Mutating an antibody Fv against a GYD domain-containing protein

The binder covers a largely helical surface, with adjoining loops, on a GYD domain-containing protein from an unclassified member of candidate division Zixibacteria. This surface mixes exposed hydrophobic side chains with amides and charged groups. The binder is an antibody Fv of 238 residues.

Target sequence: MATFIMAMTINPNAKKMHADLSQQVNNSFEVFALNNIKLSSLYATLGRYDYLAIFETADQAVAFRTASMINSKGILETETWPVIPYDEFSKLIL

Starting design: VH: EVQLLESGGGLVQPGGSLRLSCAASGFNLDGLSMSWVRQAPGKGLEWVSSISGVIGMTYYADSVKGRFTISRDNSKNTLYLQMNSLRAEDTAVYYCARLPAIGDPEFDEMFVWGQGTTVTVSS VL: QAVLTQPASLSASPGASASLTCTLRSGINVGGKDIYWYQQKPGSPPQYLLRYYSDSDKQQGSGVPSRFSGSKDASANAGILLISGLQSEDEADYYCMIYHSNGYVFGGGTKLTVL

In silico complex, binder last:
């Protein structure tokens, strides 16, 4: 199992940003479930990114497909990072 | 195979209550938006309620707000519609459905409907 | 005023084309909406046909014949379902649907008769 953080921003040119934006954002999150991903966490942020999702998958191809599908909907832009806990990372360098 | 199966319909008096169930098989409801749509005898389709996928926000048609409650139990992979203060105009076939998301063509095979369950409200 | 308006009925001959309209209420611009189309035959639940937003942003439902297509008429503020090469099995009720005001709205439906 590998852990990923997907950082997301609302696409400023989203063609459907009217009164329906919150529903369009929620619809974009359904891509995780459609790829059989159960989110560990989902956060709204106030910084550079608007949302952060944390999830695990055994197959990195699933993370690539999920990000590609969310990007293709045109509502959110994504940046996806593979991550490990710091204590696990420190064992790799010691 | 992806399937939805509604149950819990029946005959009820005005002011009564019913709980509809929708069992999903072949996919998990957790994280997917789901909807109830009804159709009165000889009439068109009317959206009733939706629950959003990840967050679980609930939405209702004005005609049912305050009387109906949509919910789901992910451990049972089942969607519910609690219907209270029923009226004669609530008489319909109630469908459980996965309605389309905006800009999401690769997901259309999951835009399934159940066969419906009939609710009759009369004295 | 209804959010979506569809003619109650339409007739067309086998092999011809039928153009089914879905007119949006004044104040809702068709250009900003995905228009979804469903087919319903007697005794059956509705079946998803297609979605149309623009020629570059559309989706055909799985197994839906290519003779079904979507378009928009901006001057009429309407979505359009075109069925070409009409066959007897195309006789059904057809509904349009949009997402609007945090919910879904269906049109009243059009009964298509294939004579």
């Amino acid at each position: 199992m590998a852990t990923f953080i997907m950082a997301m921003t609302i696409n400023p040119n989203a063609k459907k940003m009217h009164a329906d934006l919150s529903q369009q954002v929620n619809n974009s999150f359904e891509v995780f479930a459609l790829n059989n991903i159960k989110l560990s966490s989902l956060y709204a942020t106030l910084g550079r990114y608007d949302y952060l999702a944390i999830f695990e998958t055994a197959d990195q191809a699933v993370a690539f497909r999920t990000a590609s599908m969310i990007n293709s909907k045109g509502i959110l832009e994504t940046e996806t990072w593979p991550v490990i806990p710091y204590d696990e990372f420190s064992k790799l360098i010691l | 195979e992806v399937q939805l199966l509604e149950s819990g319909g029946g005959l009820v008096q005005p002011g009564g209550s019913l709980r509809l169930s929708c069992a999903a098989s072949g996919f998990n409801l957790d994280g997917l938006s789901m909807s109830w749509v009804r159709q009165a005898p000889g009439k068109g389709l009317e959206w009733v309620s939706s629950i959003s996928g990840v967050i679980g926000m609930t939405y209702y048609a004005d005609s049912v707000k305050g009387r109906f409650t949509i919910s789901r139990d992910n451990s049972k992979n089942t969607l519910y519609l609690q219907m209270n203060s029923l009226r004669a105009e609530d008489t319909a076939v109630y469908y459980c459905a996965r309605l389309p998301a905006i800009g999401d063509p690769e997901f259309d095979e999951m835009f399934v409907w159940g066969q419906g369950t009939t609710v009759t409200v009369s004295s | 005023q209804a959010v979506l308006t569809q003619p109650a009925s339409l007739s067309a001959s086998p092999g011809a084309s039928a153009s089914l309209t879905c007119t949006l209420r004044s104040g809702i611009n068709v250009g900003g909406k995905d228009i979804y189309w469903y087919q319903q035959k007697p005794g059956s639940p509705p079946q998803y046909l297609l979605r149309y937003y623009s020629d570059s942003d559309k989706q055909q439902g799985s197994g839906v014949p290519s003779r079904f297509s979507g378009s928009k008429d901006a001057s009429a503020n309407a979505g359009i379902l075109l069925i070409s090469g009409l066959q007897s099995e195309d006789e059904a009720d057809y509904y349009c649907m949009i997402y609007h005001s945090n919910g879904y709205v269906f049109g009243g439906g059009t009964k298509l008769t294939v004579l």

Every structure and binding verdict here comes from prediction, and none is measured. Residues are numbered sequentially along each chain, not by an antibody scheme.

At the start, heavy-chain Ser33 and Arg98 hold target Glu30 through hydrogen bonds and a salt bridge, while heavy-chain Leu32, Phe107 and Met110 gather around target Leu34. Further salt bridges join heavy-chain Asp30 to target Lys38, heavy-chain Asp104 to target Lys73, and light-chain Lys33 to target Asp20. Each variant is made from the running best, which is initially the starting design.

1. The heavy-chain I102N variant is compared with the running best, and its predicted binding is better. Ile102, in CDR-H3, rests against target Gln24, and Asn102 keeps that contact. A small amide may suit this polar neighbour better than a branched hydrocarbon does, but the contacts alone do not explain the gain. I102N is carried forward.

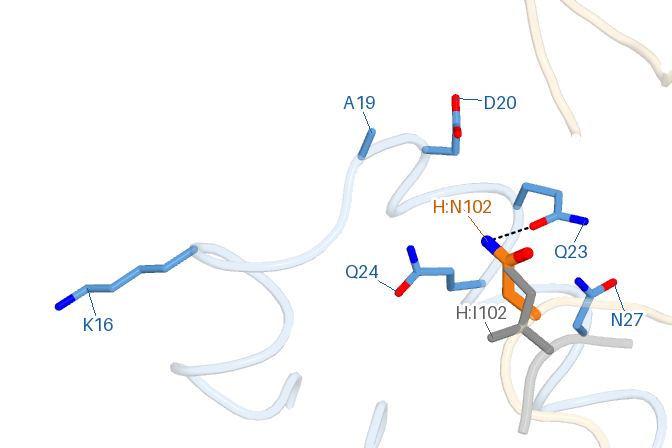
Heavy-chain I102N, with the old side chain in gray, the new one in orange, and target residues including Gln23, Gln24 and Asn27 in blue. Dashes in these pictures mark polar contacts in a single prediction; the text goes by what most predictions agree on, which may be fewer bonds.

2. For the heavy-chain G31N variant, the computed verdict is strongly detrimental. Gly31, in CDR-H1, only grazes target Glu30 and Ala33, and with asparagine there the binder cannot be placed reliably on the target. The position may lack room for a side chain, or the loop may need a backbone shape that glycine adopts most easily.

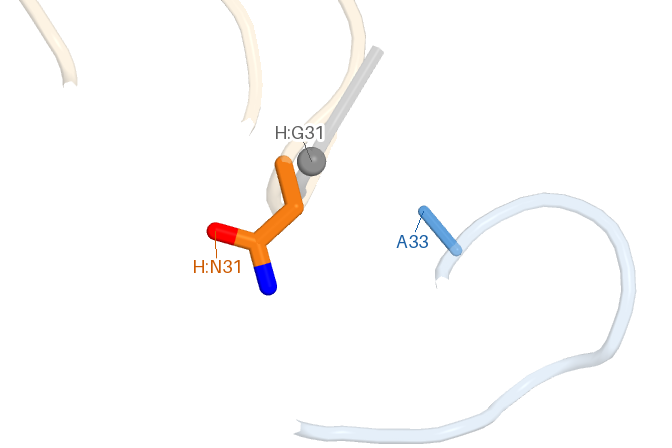
Heavy-chain G31N beside target Ala33.

3. With heavy-chain G31D, binding is expected to decrease relative to the running best. In place of glycine's faint contacts, Asp31 forms a salt bridge with target Lys38, and heavy-chain Val54 gains contact with target Leu39. These additions apparently fail to repay the cost of replacing glycine. Heavy-chain Asp30 already pairs with the same lysine, so a second carboxylate may add little.

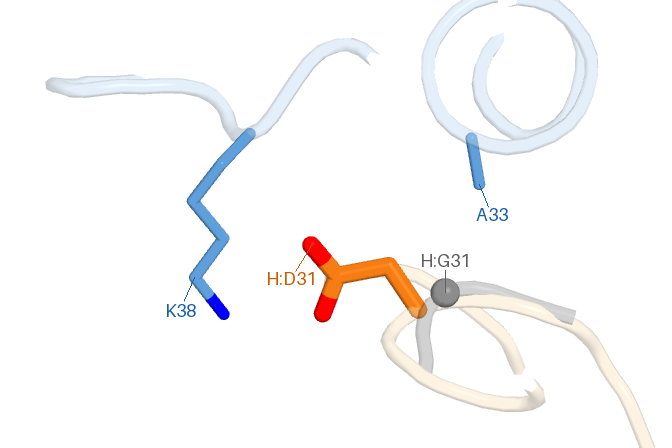
Heavy-chain G31D with target Ala33 and Lys38.

4. The mutation is heavy-chain L32W, and the prediction is greatly weakened binding. Leu32, in CDR-H1, lies against target Ala33 and Leu34, a hydrophobic patch on a helix. The tryptophan variant yields no trustworthy bound arrangement. Its indole is hydrophobic too, but is probably the wrong size or shape for the space that leucine fills.

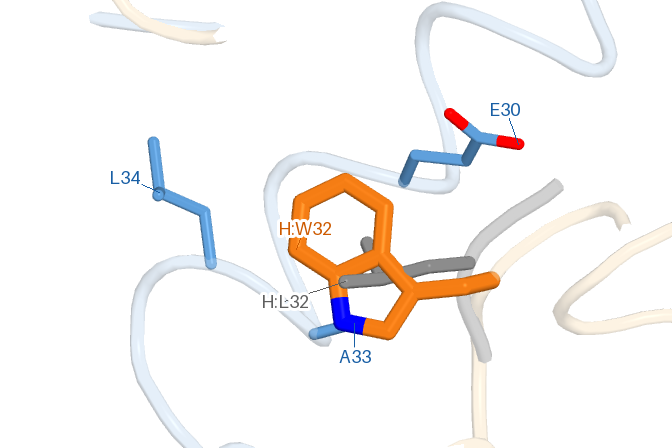
Heavy-chain L32W with target Glu30, Ala33 and Leu34.

5. Judged against the running best, light-chain G31F confers no real change in predicted binding. This CDR-L1 glycine just brushes target Met17, and phenylalanine does no more despite its bulk. An aromatic ring can pack well against methionine, but here it seems to remain at the margin of the interface. Glycine stays.

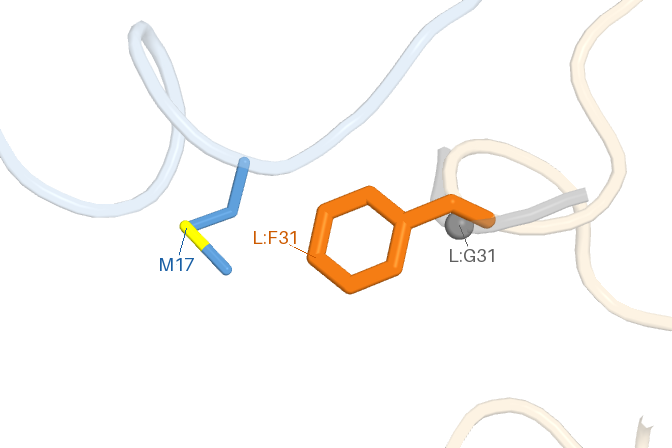
Light-chain G31F near target Met17.

6. With the running best as the baseline, heavy-chain L32K sharply lowers predicted affinity. Leucine's packing against target Ala33 and Leu34 gives way to a complex too uncertain to interpret. Lysine would bring a charge to a nonpolar patch. Since both a large aromatic and a flexible cation fare badly, the site likely needs leucine's shape as well as its hydrophobicity.

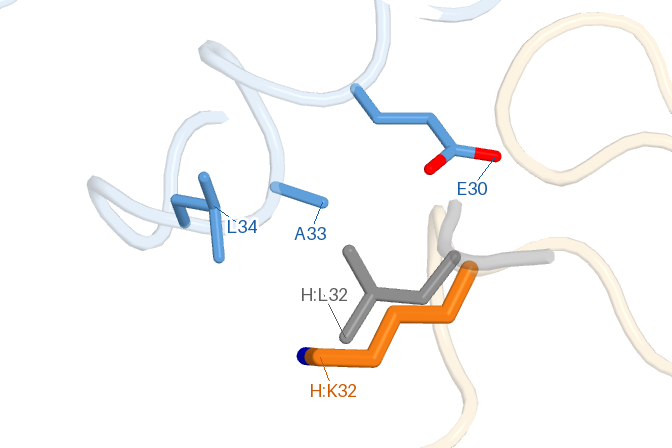
Heavy-chain L32K with target Glu30, Ala33 and Leu34.

7. The heavy-chain D30N variant is set against the running best, and its modelled binding is worse. Asp30, in CDR-H1, forms a salt bridge with target Lys38, whereas Asn30 has only a glancing contact with target Ala33. The two side chains are nearly the same size, which points to the negative charge as the useful feature.

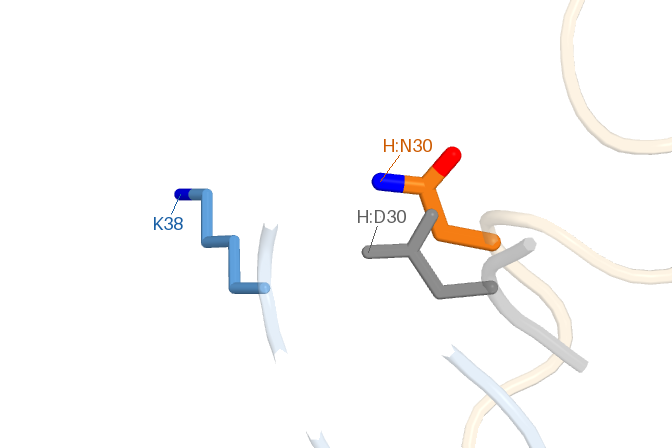
Heavy-chain D30N beside target Lys38.

8. For heavy-chain G31H, the predicted verdict is severely detrimental. Glycine sits lightly by target Glu30 and Ala33, while the histidine variant has no dependable placement. An amide, an acid and an imidazole have now all done worse here, suggesting that the trouble lies in adding a side chain at all.

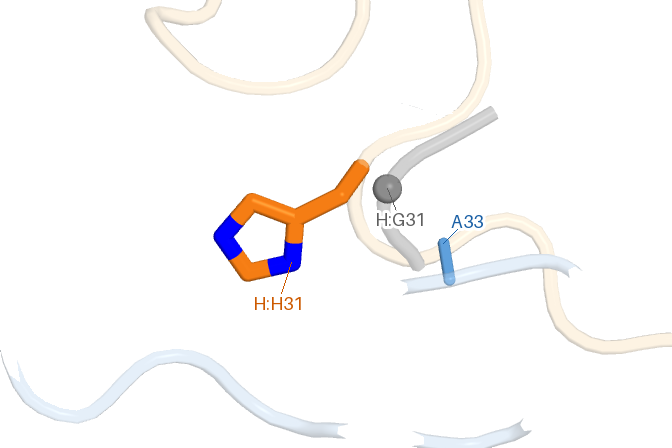
Heavy-chain G31H beside target Ala33.

9. With light-chain Y99F, binding is expected to stay level with the running best. Tyr99, in CDR-L3, leans on target Asp20 and Gln23, and Phe99 preserves both contacts. The mutation removes only the hydroxyl, so the ring appears to do the work. The running best keeps tyrosine.

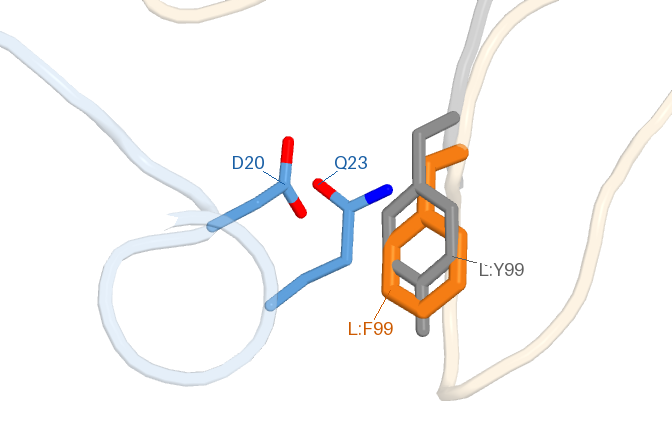
Light-chain Y99F with target Asp20 and Gln23.

10. The mutation is light-chain Y99R, and the computed call is weakened binding. Arg99 still lies against target Gln23 and adds a hydrogen bond to it, but lacks tyrosine's contact with target Asp20. The salt bridge from light-chain Lys33 to that aspartate also disappears. A cation near an acid might look attractive, yet this one may disturb an existing charge pair while giving up the ring's flat packing surface.

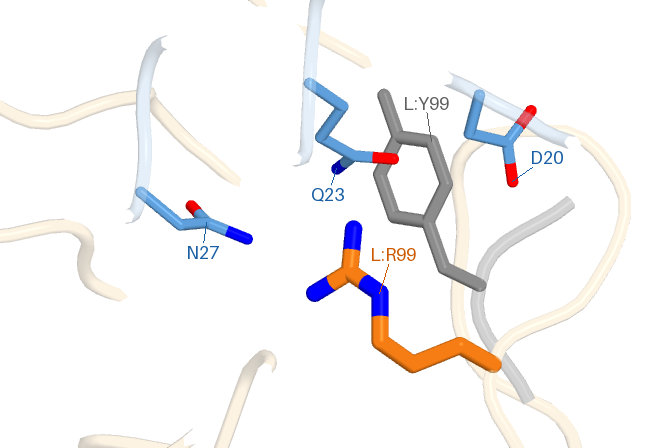
Light-chain Y99R with target Asp20, Gln23 and Asn27.

11. Judged against the running best, heavy-chain P105F leaves predicted binding about the same. Pro105, in CDR-H3, scarcely reaches target Lys73, and Phe105 makes no lasting contact with the target. The added hydrophobic surface apparently finds no partner, and the mutation is not kept.

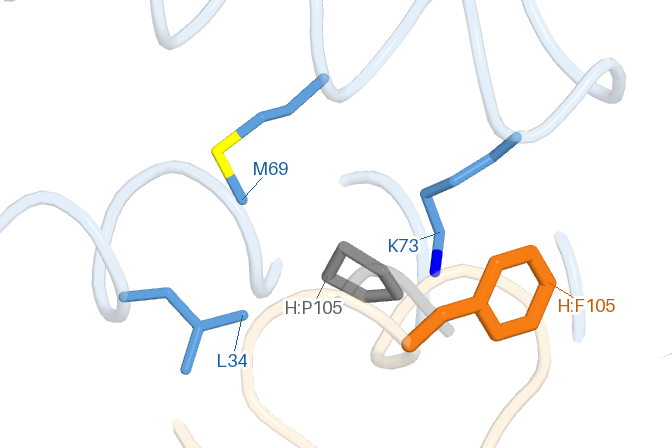
Heavy-chain P105F with target Leu34, Met69 and Lys73.

12. Taking the running best as the baseline, heavy-chain P100Q raises predicted affinity. Pro100, in CDR-H3, has no persistent target contact, while Gln100 hydrogen-bonds to target Gln23 and Asn27. An amide can both donate and accept hydrogen bonds, which suits these amide partners. Nearby contacts shift too: heavy-chain Asn102 gains packing against target Leu34 and a backbone hydrogen bond to target Lys73, heavy-chain Asp104 meets target Met69, and heavy-chain Ala101 loses its packing against target Asn27. The benefit may come from the new side chain, from a loop freed of proline's constraint, or from both. P100Q is carried forward with I102N.

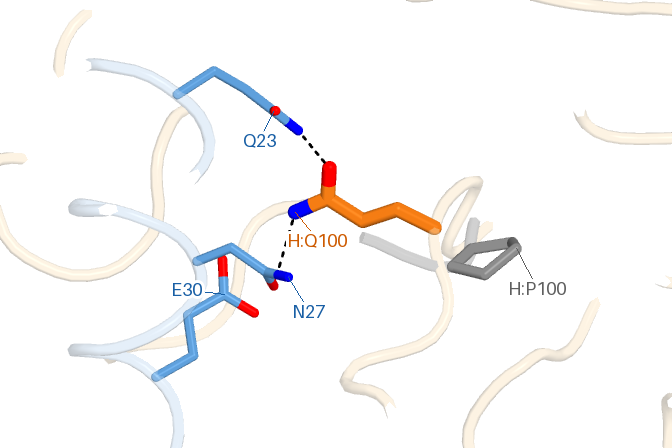
Heavy-chain P100Q with target Gln23, Asn27 and Glu30.

13. The heavy-chain S33Y variant is weighed against the running best, and its predicted binding is worse. Ser33, in CDR-H1, hydrogen-bonds to target Glu30 through both backbone and side chain. Tyr33 keeps the backbone bond, hydrogen-bonds to target Gln23 and Asn26, and packs against all three residues, but the side-chain bond to Glu30 is gone. A short hydroxyl well placed on that carboxylate seems to be worth more than the broader contact.

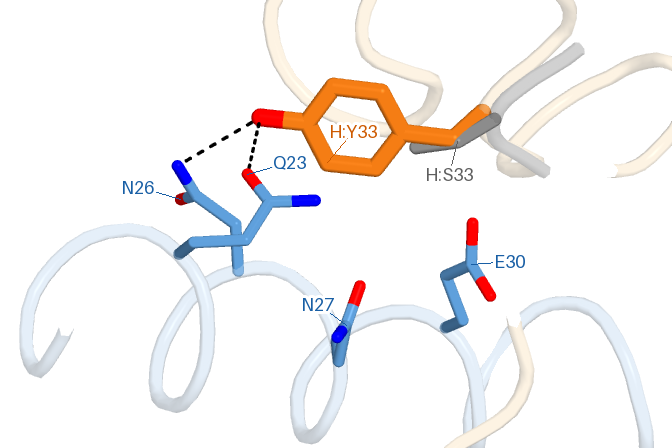
Heavy-chain S33Y with target Gln23, Asn26, Asn27 and Glu30.

14. For light-chain D34S, the computed verdict is detrimental. Asp34, in CDR-L1, hydrogen-bonds to target His18 and Gln24, whereas Ser34 holds no stable contact. Light-chain Lys33 also loses its packing against target Ala19, and a new hydrogen bond from heavy-chain Ser33 to target Asn26 does not make up the difference. Serine is probably too short to reach aspartate's partners.

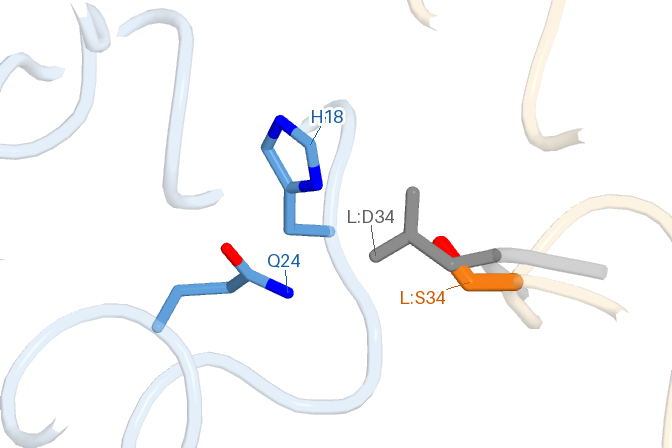
Light-chain D34S with target His18 and Gln24.

15. With heavy-chain A101G, binding is expected to remain about level. In the running best, this CDR-H3 alanine only skims target Asn27, and glycine has no consistent contact, so the methyl group seems to contribute little. The hydrogen bond from light-chain Asp34 to target His18 also drops out without evident cost. Alanine is retained.

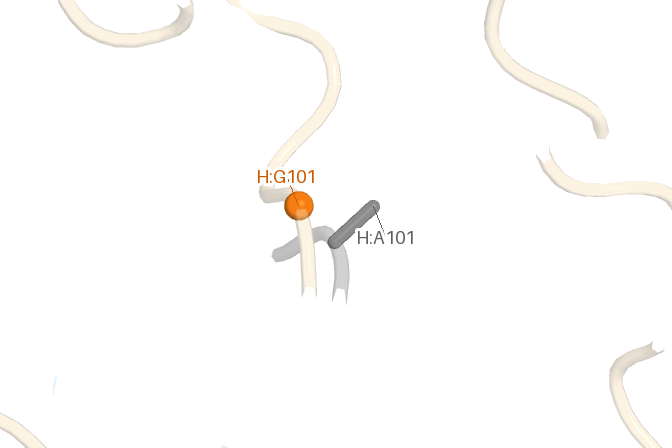
Heavy-chain A101G, with no target residue close enough to be drawn.

16. The mutation is light-chain D34Q, and the prediction is weaker binding than the running best. Gln34 keeps aspartate's hydrogen bond to target His18 but loses the one to target Gln24. Light-chain Tyr53 gains packing against target Met17, and light-chain Tyr104 gains a hydrogen bond to target Gln23. Meanwhile, heavy-chain Gln100 loses its bond to Gln23, and heavy-chain Asn102 loses its contacts with target Leu34 and Lys73. Both replacements of light-chain Asp34 remove the charge and the Gln24 bond, so these are plausibly what matters, though the CDR-H3 losses may add to the cost here.

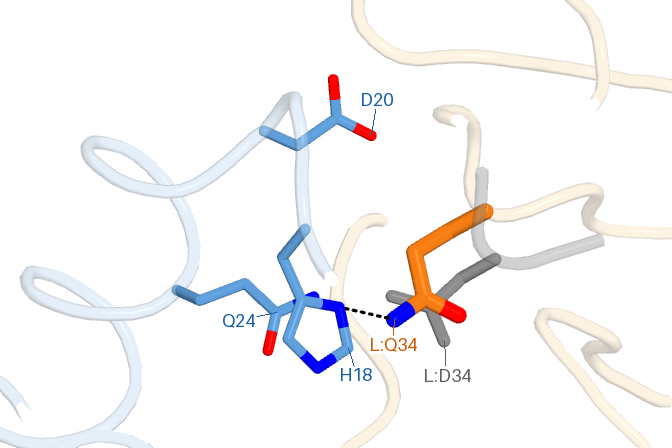
Light-chain D34Q with target His18, Asp20 and Gln24.

17. Judged against the running best, light-chain Y53F confers improved predicted binding. Tyr53, in CDR-L2, hydrogen-bonds to the backbone of target Met17 and rests against target His18. Phe53 gives up that bond and packs against both residues, while light-chain Asp34 loses its bond to His18. Without the hydroxyl, the ring may settle more comfortably against the nonpolar methionine. Y53F is carried forward.

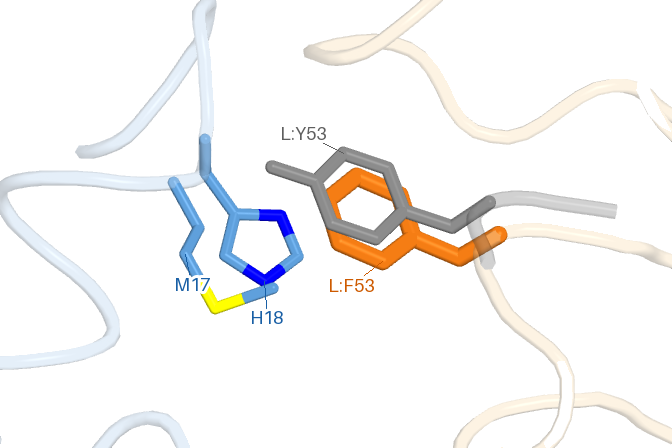
Light-chain Y53F with target Met17 and His18.

The overall best design combines heavy-chain I102N and P100Q with light-chain Y53F. Its predicted binding is far better than that of the starting design, and its modelled interface is moderately confident.

Final design: VH: EVQLLESGGGLVQPGGSLRLSCAASGFNLDGLSMSWVRQAPGKGLEWVSSISGVIGMTYYADSVKGRFTISRDNSKNTLYLQMNSLRAEDTAVYYCARLQANGDPEFDEMFVWGQGTTVTVSS VL: QAVLTQPASLSASPGASASLTCTLRSGINVGGKDIYWYQQKPGSPPQYLLRYFSDSDKQQGSGVPSRFSGSKDASANAGILLISGLQSEDEADYYCMIYHSNGYVFGGGTKLTVL

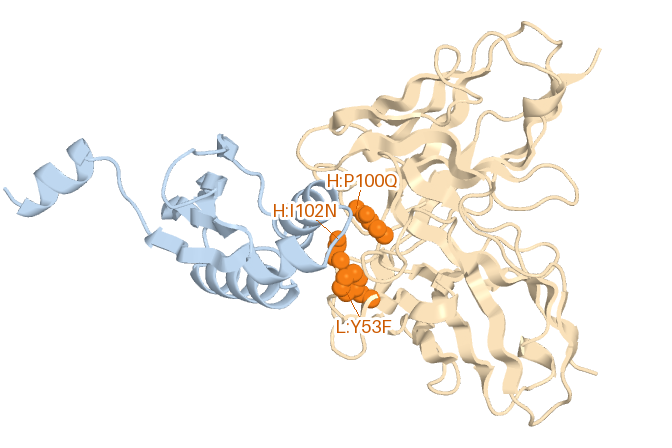
The whole final complex, with the target in pale blue, the binder in pale orange and the side chains that differ from the start as orange spheres.

Against this target, the predictions favor a compact hydrophobic contact surrounded by well-placed polar groups. Heavy-chain Leu32 covers target Ala33 and Leu34, and its loop does best with an acid at position 30 for target Lys38, glycine at 31, and serine at 33 for target Glu30. The final model also places heavy-chain Arg98 on target Glu30, heavy-chain Val54 on target Phe29, and heavy-chain Phe107 and Met110 on target Leu34, although no variant tests these. In CDR-H3, amides are favored: glutamine at 100 reaches target Gln23, and asparagine at 102 lies by target Leu34 and Lys73.

On the light-chain side, the predictions favor phenylalanine at 53 against target Met17 and His18, aspartate at 34 for target Gln24, and either tyrosine or phenylalanine at 99 against target Asp20 and Gln23, with the salt bridge from light-chain Lys33 left intact. They argue most strongly against replacing heavy-chain Gly31 or putting a large ring or a positive charge at heavy-chain position 32. Added aromatic bulk at light-chain 31 or heavy-chain 105 brings no expected gain, and new contacts tend not to pay when they displace the existing polar links to target Asp20, Gln24 or Glu30.